The target is a DUF1798 domain-containing protein from Peribacillus deserti, or possibly one domain of it.

Target sequence: MENRRNRLIQSTEELLELTDQIETIFNQVKEDKQERDFFEEVRPFAEAAKTLTDQWMELALEYVREENPKHIYKEQIEQAGELISTCSVQAFFPSTSLKRFKNQLQSIRYTLQAILLHIKDR

Its site includes a loop running from E35 to E40, which displays F38 and F39 among charged residues. Nearby lie F93, S95 and T96 on another loop, and helical positions such as R43, K50, E82, T86 and Q90.

The starting design is a 93-residue minibinder: SAQQRAVATLLRRIKDLDQLLSFDEFRALIKELEAAPGSENFQYTDERIEYFFRNAKKLKRKQGDHSHPDKVTMKLLVEVAIVLFGLDAKKFQ

Predicted structure:
């Protein structure tokens, strides 16, 4: 139980770092508008993001099921996971909407930070 | 996810993974996957679709298939869609 909470903390912090990386990619691509290579950049990043997200999702869903934290729901976890995976690819395209993308990142960060707050305060 | 289910539904309809697709056919299927029931309202620009088609052709060549250089297989569409939609590749093998 305590070991699983520590793994969830570490995994959630890894996703916050990933979210920062996604935002950095988006800002660079939006500015220079240079096409990124699919095999050397896009696919490897998307696959790494998916691996981290799936690992986090399993730990986070188990935490919600077993500890029933106040104001953190299964649907929020599933939505955050889907958004991270989507944003990890969308970041590579200059045509991606700035406002919508930033709102999606804010939603991801809100869920991740809410989890960390509840784990550390319980 | 909704996208995982959309791709699975497409695979159930398509019996020949070696079926060749032109760009227009590829684009139509990507739009179908985007519009599938339960999927989020997600709009793919022609820029993005063209990017994926070019890279599906490149993937085909990397796999040793140099035939029909302006077409891709249904299998390659699925492989690219797995990346595009953040799907679990292991669930399609």
């Amino acid at each position: 139980m305590e070991n699983r909470r520590n793994r969830l903390i570490q995994s959630t912090e890894e996703l916050l770092e990933l979210t920062d990386q996604i935002e950095t990619i988006f800002n660079q691509v939006k500015e220079d508008k240079q096409e990124r290579d699919f095999f050397e950049e896009v696919r490897p990043f998307a696959e790494a993001a998916k691996t981290l997200t799936d690992q986090w999702m399993e730990l986070a869903l188990e935490y919600v099921r077993e500890e029933n934290p106040k104001h953190i729901y299964k649907e929020q976890i599933e939505q955050a996971g889907e958004l991270i995976s989507t944003c990890s690819v969308q970041a590579f395209f200059p045509s991606t909407s700035l406002k919508r993308f930033k709102n999606q990142l804010q939603s991801i960060r809100y869920t991740l930070q809410a989890i960390l707050l509840h784990i550390k305060d319980r | 996810s909704a996208q995982q289910r959309a791709v699975a539904t497409l695979l159930r309809r398509i019996k020949d993974l070696d079926q060749l697709l032109s760009f227009d056919e590829f684009r139509a299927l990507i739009k179908e996957l985007e519009a599938a029931p339960g999927s989020e309202n997600f709009q793919y620009t022609d820029e993005r679709i063209e990017y994926f088609f070019r890279n599906a052709k490149k993937l085909k060549r990397k796999q040793g298939d140099h035939s029909h250089p302006d077409k891709v297989t249904m299998k390659l569409l699925v492989e690219v869609a797995i990346v595009l939609f953040g799907l679990d590749a292991k669930k399609f093998q």

All structures and binding effects here are computed predictions, with no experimental measurement behind them. Every swap is in the binder, and each candidate is built from and compared with the best design so far.

Binder G86 hydrogen-bonds through its backbone to target K50, while its loop neighbour A89 makes no lasting contact. Is G86S+A89P worth making?

Result: Probably not; binding is predicted to fall. S86 touches and hydrogen-bonds to target S85 instead, P89 reaches nothing, and binder R48 loses its bond to target T96. Replacing flexible glycine and adding rigid proline may reshape the loop unfavorably.

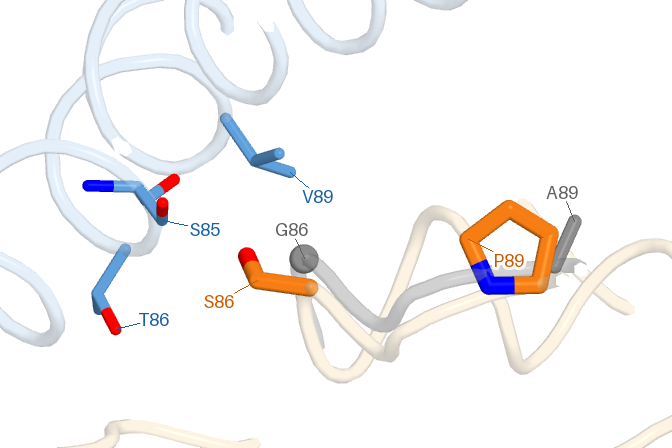
G86S+A89P near target S85, T86 and V89, with old side chains gray, new ones orange and target residues blue. Here and below, any dashes link polar atoms that lie close in one sampled model; the text goes by what most predictions agree on, which may be fewer bonds.

Binder N55 on helix 3 and V83 on helix 4 rest against target F38. V83 also meets target R43, and binder L87 grazes target K50. Does N55W+V83F+L87N sacrifice binding strength?

Result: Yes, predicted strength drops sharply, and the binder cannot be placed reliably. The larger rings may crowd F38, but no swap can be singled out.

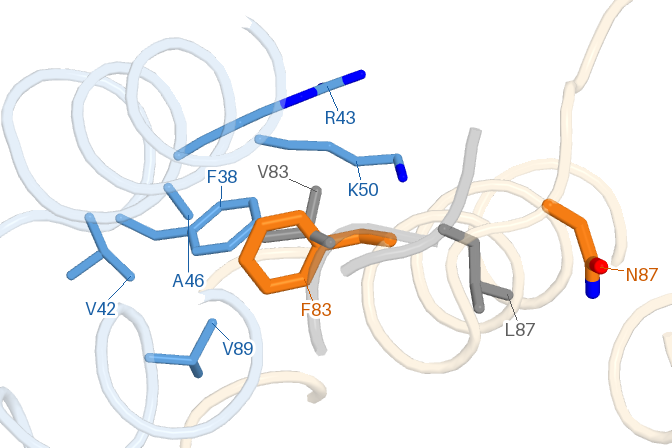
V83F+L87N near target F38, R43 and K50.

Binder Y51, on helix 3, lies against target E35, F38 and F93 and hydrogen-bonds to the backbone of R36 and F38. Is this binder improved by Y51F?

Result: It appears not; predicted binding is far worse. Phenylalanine keeps the ring contacts but lacks the hydroxyl, and those backbone bonds vanish. They may matter to this particular design, despite new contacts from binder E47 to target S95 and binder V80 to target F38.

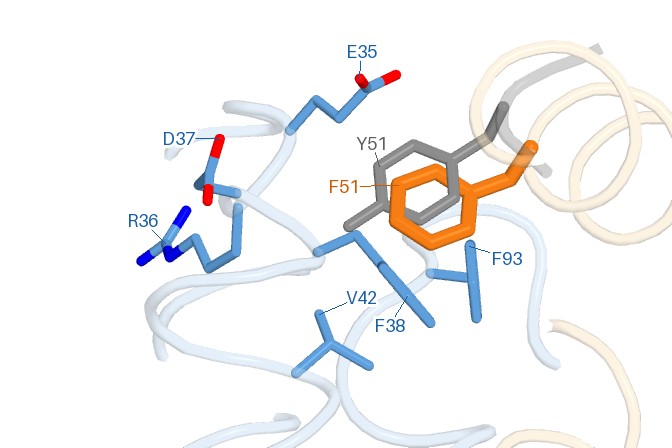
Y51F near target E35, R36, F38 and F93.

Binder F42, in a loop, leans on target T86. Binder R48, on helix 3, touches target F93 and hydrogen-bonds to T96. Is F42M+R48Q worth it?

Result: Probably, yes. A gain in binding is predicted, and this becomes the best design so far. M42 settles against target E82, while Q48 keeps F93 and bonds to target Q90, a natural partner for an amide. Binder N55 gains a bond to the target F38 backbone, and binder K62 and E79 form salt bridges with target E40 and R43, though K58 and K62 leave target F39. The binder seems to reseat itself, and either swap could be responsible.

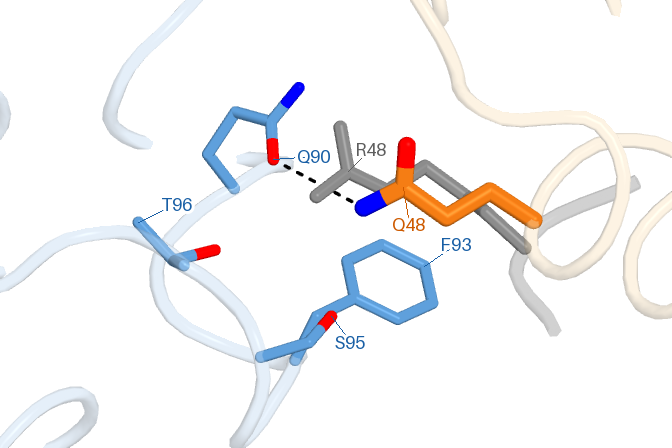
R48Q near target Q90, F93, S95 and T96.

On helix 3, binder F52 sits against target F38 and F93, and binder L59 against target F39. Does F52Y+L59Y cost binding strength?

Result: No, predicted strength is about the same, so neither swap is kept. Both tyrosines retain the old contacts, and Y59 adds a hydrogen bond to target R43. Binder L76 picks up F39 as binder L84 leaves F38. These small changes may cancel out.

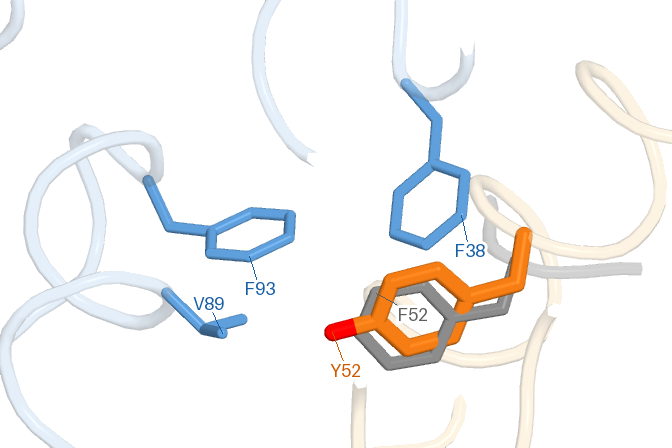
F52Y near target F38, V89 and F93.

Binder Y51 still bonds to the target loop's backbone, and both it and binder L84, on helix 4, touch target F38. Does Y51W+L84A improve the binder?

Result: It appears not; modelled binding worsens. W51 bonds to target E35 and reaches V42 but gives up the backbone bonds, and A84 no longer meets F38. Poorer fit of the larger ring or lost leucine packing could explain it.

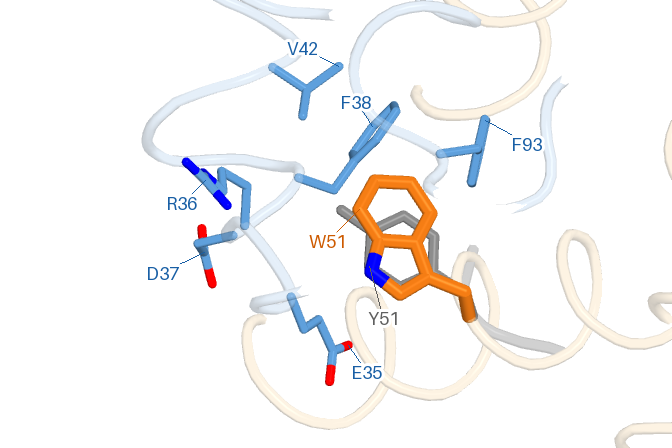
Y51W near target E35, F38, V42 and F93.

In the design carrying M42 and Q48, binder Y51 contacts target E35, R36, F38 and F93, with its backbone bonds intact. Is Y51F worth making here?

Result: Not for binding; little change is expected, and Y51 stays. F51 keeps the packing and again loses the hydrogen bonds. The swap that hurt the starting design is now tolerated, perhaps because the polar contacts gained elsewhere make the hydroxyl less necessary.

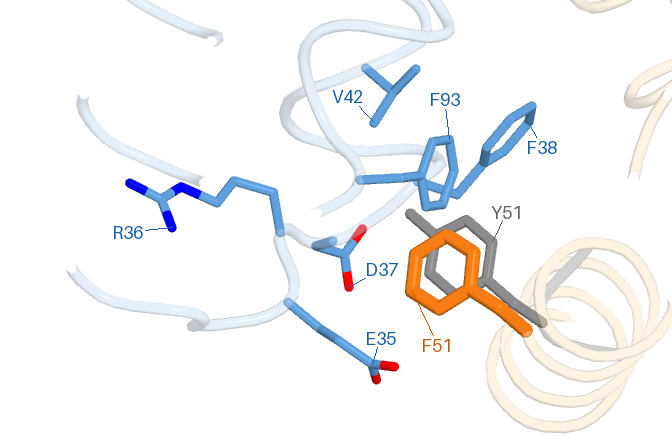
Y51F near target E35, R36, F38 and F93.

Binder F52 touches target F38 and F93, binder E79 on helix 4 pairs with target R43, and binder L87 brushes target K50. Does F52Y+E79D+L87A sacrifice strength?

Result: Yes, weaker binding is predicted. Y52 and A87 keep much the same contacts, but D79 only skims target F39 and R43, and the salt bridge is gone. Aspartate's shorter reach is a likely cause, though the swaps are not separated.

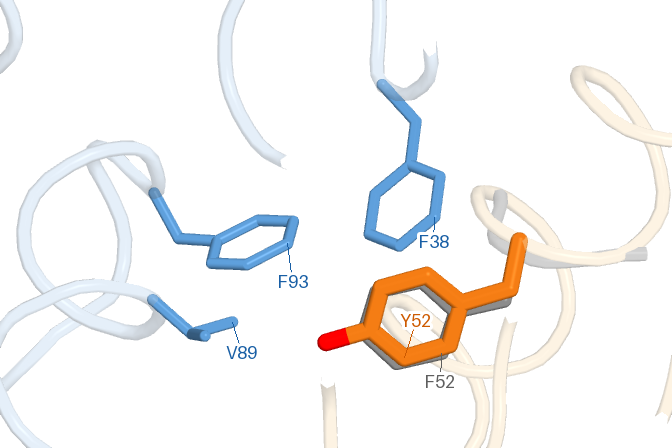
F52Y near target F38, V89 and F93.

Binder L59 rests on the ring of target F39. Is the binder improved by L59E?

Result: It appears so; predicted binding rises, and E59 joins the best design so far. It still lies against F39, while binder L76 gains F39 and binder L84 leaves F38. That shift also came with F52Y+L59Y, so the contacts do not explain the gain. A negative charge may suit nearby target R43, although no salt bridge to it appears.

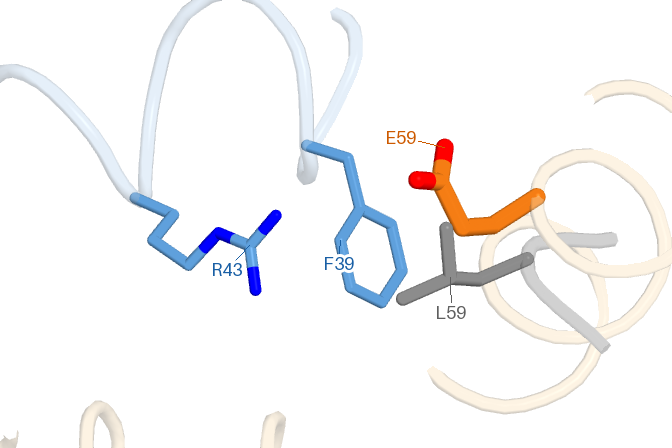
L59E near target F39 and R43.

Binder E50 sits on helix 3 with no persistent target contact. Is reversing its charge with E50K worthwhile?

Result: Not for binding; no real change is expected, and E50 stays. The lysine makes no steady contact either, so the position is probably too far from the target for its charge to matter.

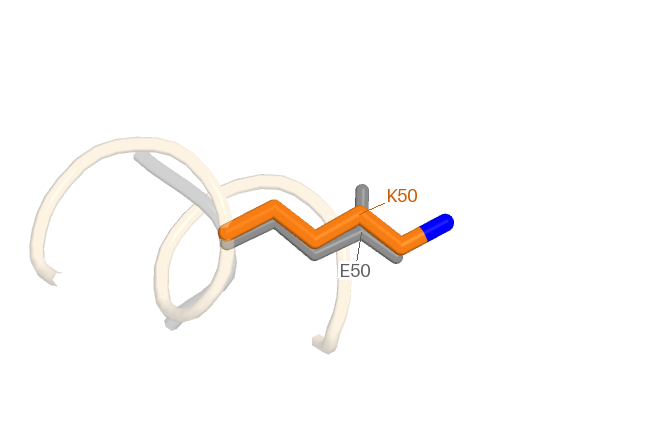
E50K, with no target residue close enough to draw.

Binder A8, on helix 1, makes no regular contact, and binder loop residue N41 just brushes target E82 and T86. Binder N55 touches target F38 and F39 and bonds to the F38 backbone. Does A8K+N41Y+N55H sacrifice strength?

Result: No, predicted strength improves, and all three swaps enter the best design so far. K8 stays clear of the target. Y41 lies along target Q79 and L83, bonding to Q79 and, through its backbone, to T86. H55 keeps asparagine's contacts and adds hydrogen bonds to target E35 and D37, acids that suit a histidine donor. Binder S1 and Q43 also bond to target E82 and Q90. Y41 and H55 are plausible contributors, but neither is tested alone.

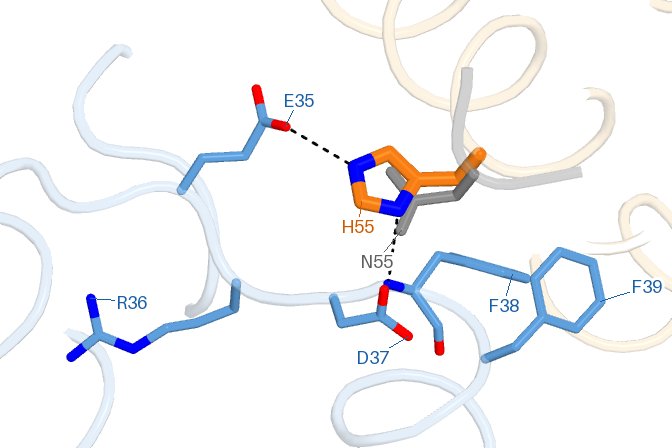
N55H near target E35, D37, F38 and F39.

Binder Y51 continues to span target E35, F38 and F93 and bond to the loop backbone. Is the binder improved by Y51A?

Result: It appears not; computed binding worsens. Alanine scarcely reaches E35, and binder Y41, Q43 and Q48 lose their bonds to target T86 and Q90. New contacts form along helix 3, but the ring probably helps seat the wider interface.

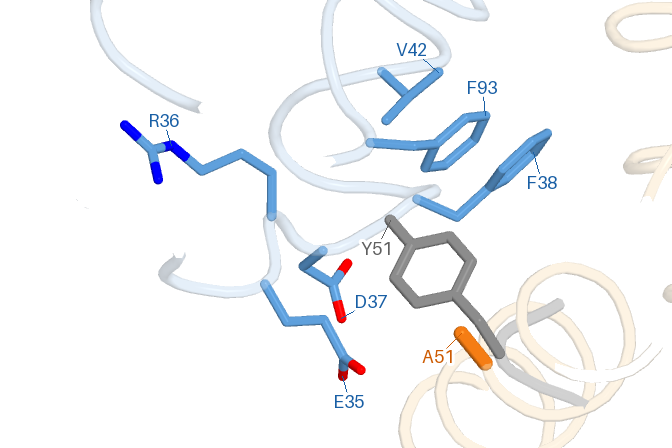
Y51A near target E35, F38 and F93.

Binder Q3 has no stable contact, binder Q48 bonds to target Q90, and binder H55 bonds to target E35 and D37. Is Q3R+Q48R+H55N worth it?

Result: Probably not; binding is predicted to decline. R3 grazes target E82, R48 trades Q90 for target S95 and T96, and N55 loses the acidic partners. Binder Y41 and Q43 also lose their backbone bonds. This fits a preference for Q48 and H55 without isolating either.

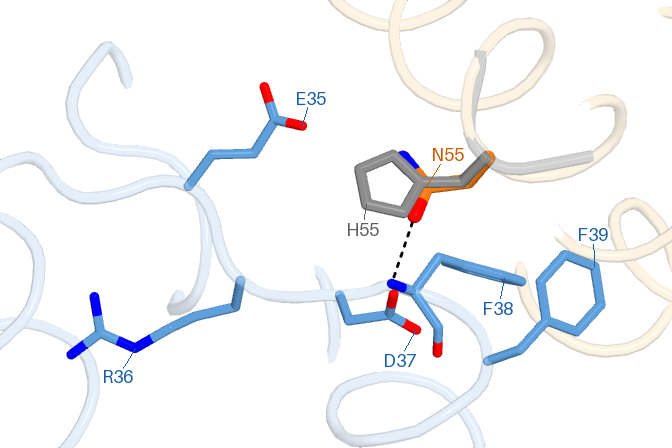
H55N near target E35, D37, F38 and F39.

Binder Y51 reaches target E35, F38 and F93 from within helix 3. Does Y51P give up binding strength?

Result: Yes, a large loss is predicted. P51 retains only E35, and binder S1 and S39 lose their bonds to target E82. Proline removes the ring, as alanine does, and probably also distorts the helix because it cannot donate a backbone hydrogen bond.

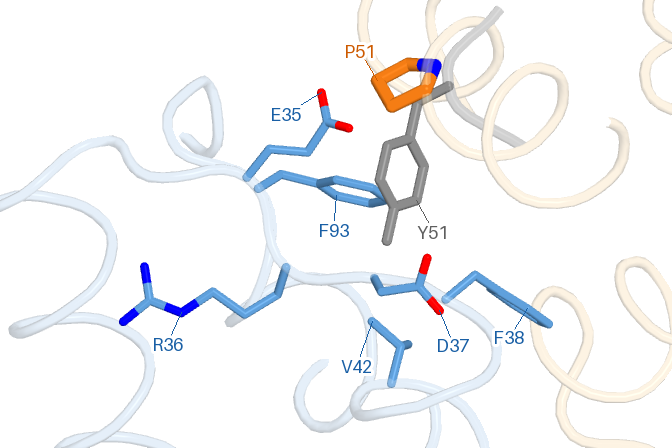
Y51P near target E35, F38 and F93.

Binder K58, on helix 3, now forms a salt bridge with target D37. Does K58H make a better binder?

Result: It appears not; predicted binding hardly changes, and K58 stays. H58 makes no lasting contact, which suggests that this salt bridge contributes little, perhaps because H55 already engages D37.

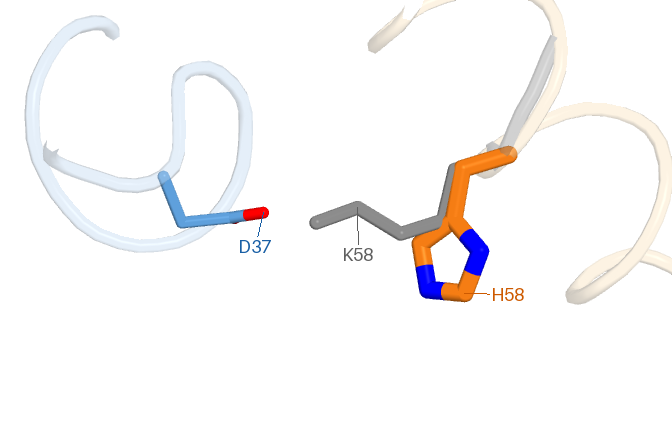
K58H near target D37.

Binder loop residue L87 makes only glancing contact with target K50. Is L87Y worth making?

Result: Probably not; binding is predicted to fall. Y87 finds no steady partner. Binder Y41 gains packing on target T86, while binder S1 leaves target E82. The local contacts offer no clear explanation.

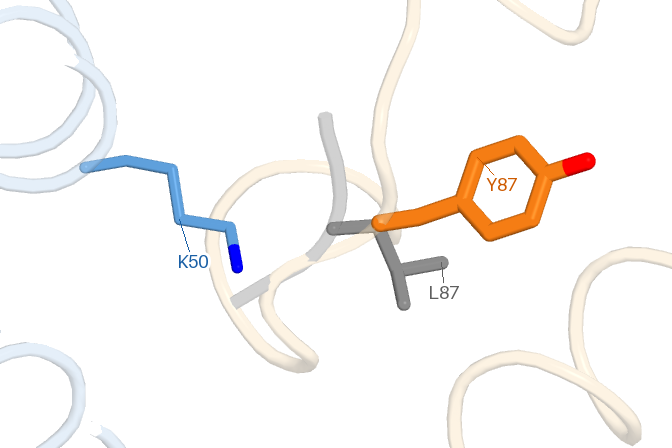
L87Y near target K50.

The best design overall carries A8K+N41Y+F42M+R48Q+N55H+L59E. It is predicted to bind far better than the start, with a confidently modelled interface.

Final sequence: SAQQRAVKTLLRRIKDLDQLLSFDEFRALIKELEAAPGSEYMQYTDEQIEYFFRHAKKEKRKQGDHSHPDKVTMKLLVEVAIVLFGLDAKKFQ

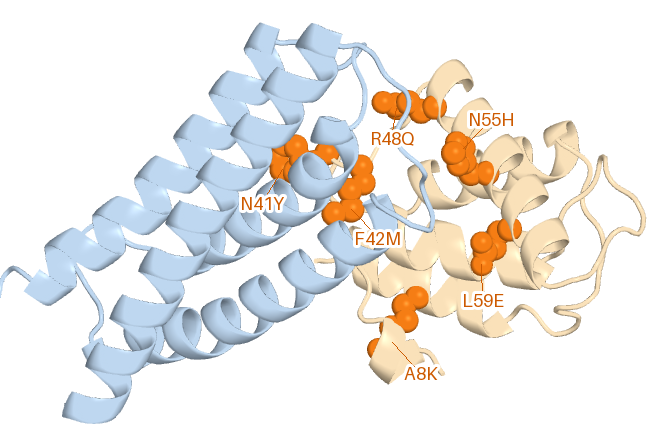
The final complex, with the target pale blue, the binder pale orange and side chains that differ from the start as orange spheres.

The predictions favor a binder that covers target F38 and F93 with aromatic rings at positions 51 and 52, with binder V80 and V83 also against F38. Tyrosine is the safest choice at 51, since it also bonds to the target backbone and phenylalanine is tolerated in only one of the designs tested.

Around that core, the predictions favor glutamate at binder 59, beside target F39. With less certainty, because these positions changed in groups, they favor histidine at 55 for target E35 and D37, glutamine at 48 for target Q90, glutamate at 79 for target R43, and Y41 and M42 along the target helix bearing Q79, E82 and L83. Binder positions 50 and 58 appear more forgiving.

The predictions argue against alanine and especially proline at binder 51, and against tyrosine at 87. They also suggest caution with bulky rings at 55 and 83 together, and with changing the loop at G86 and A89.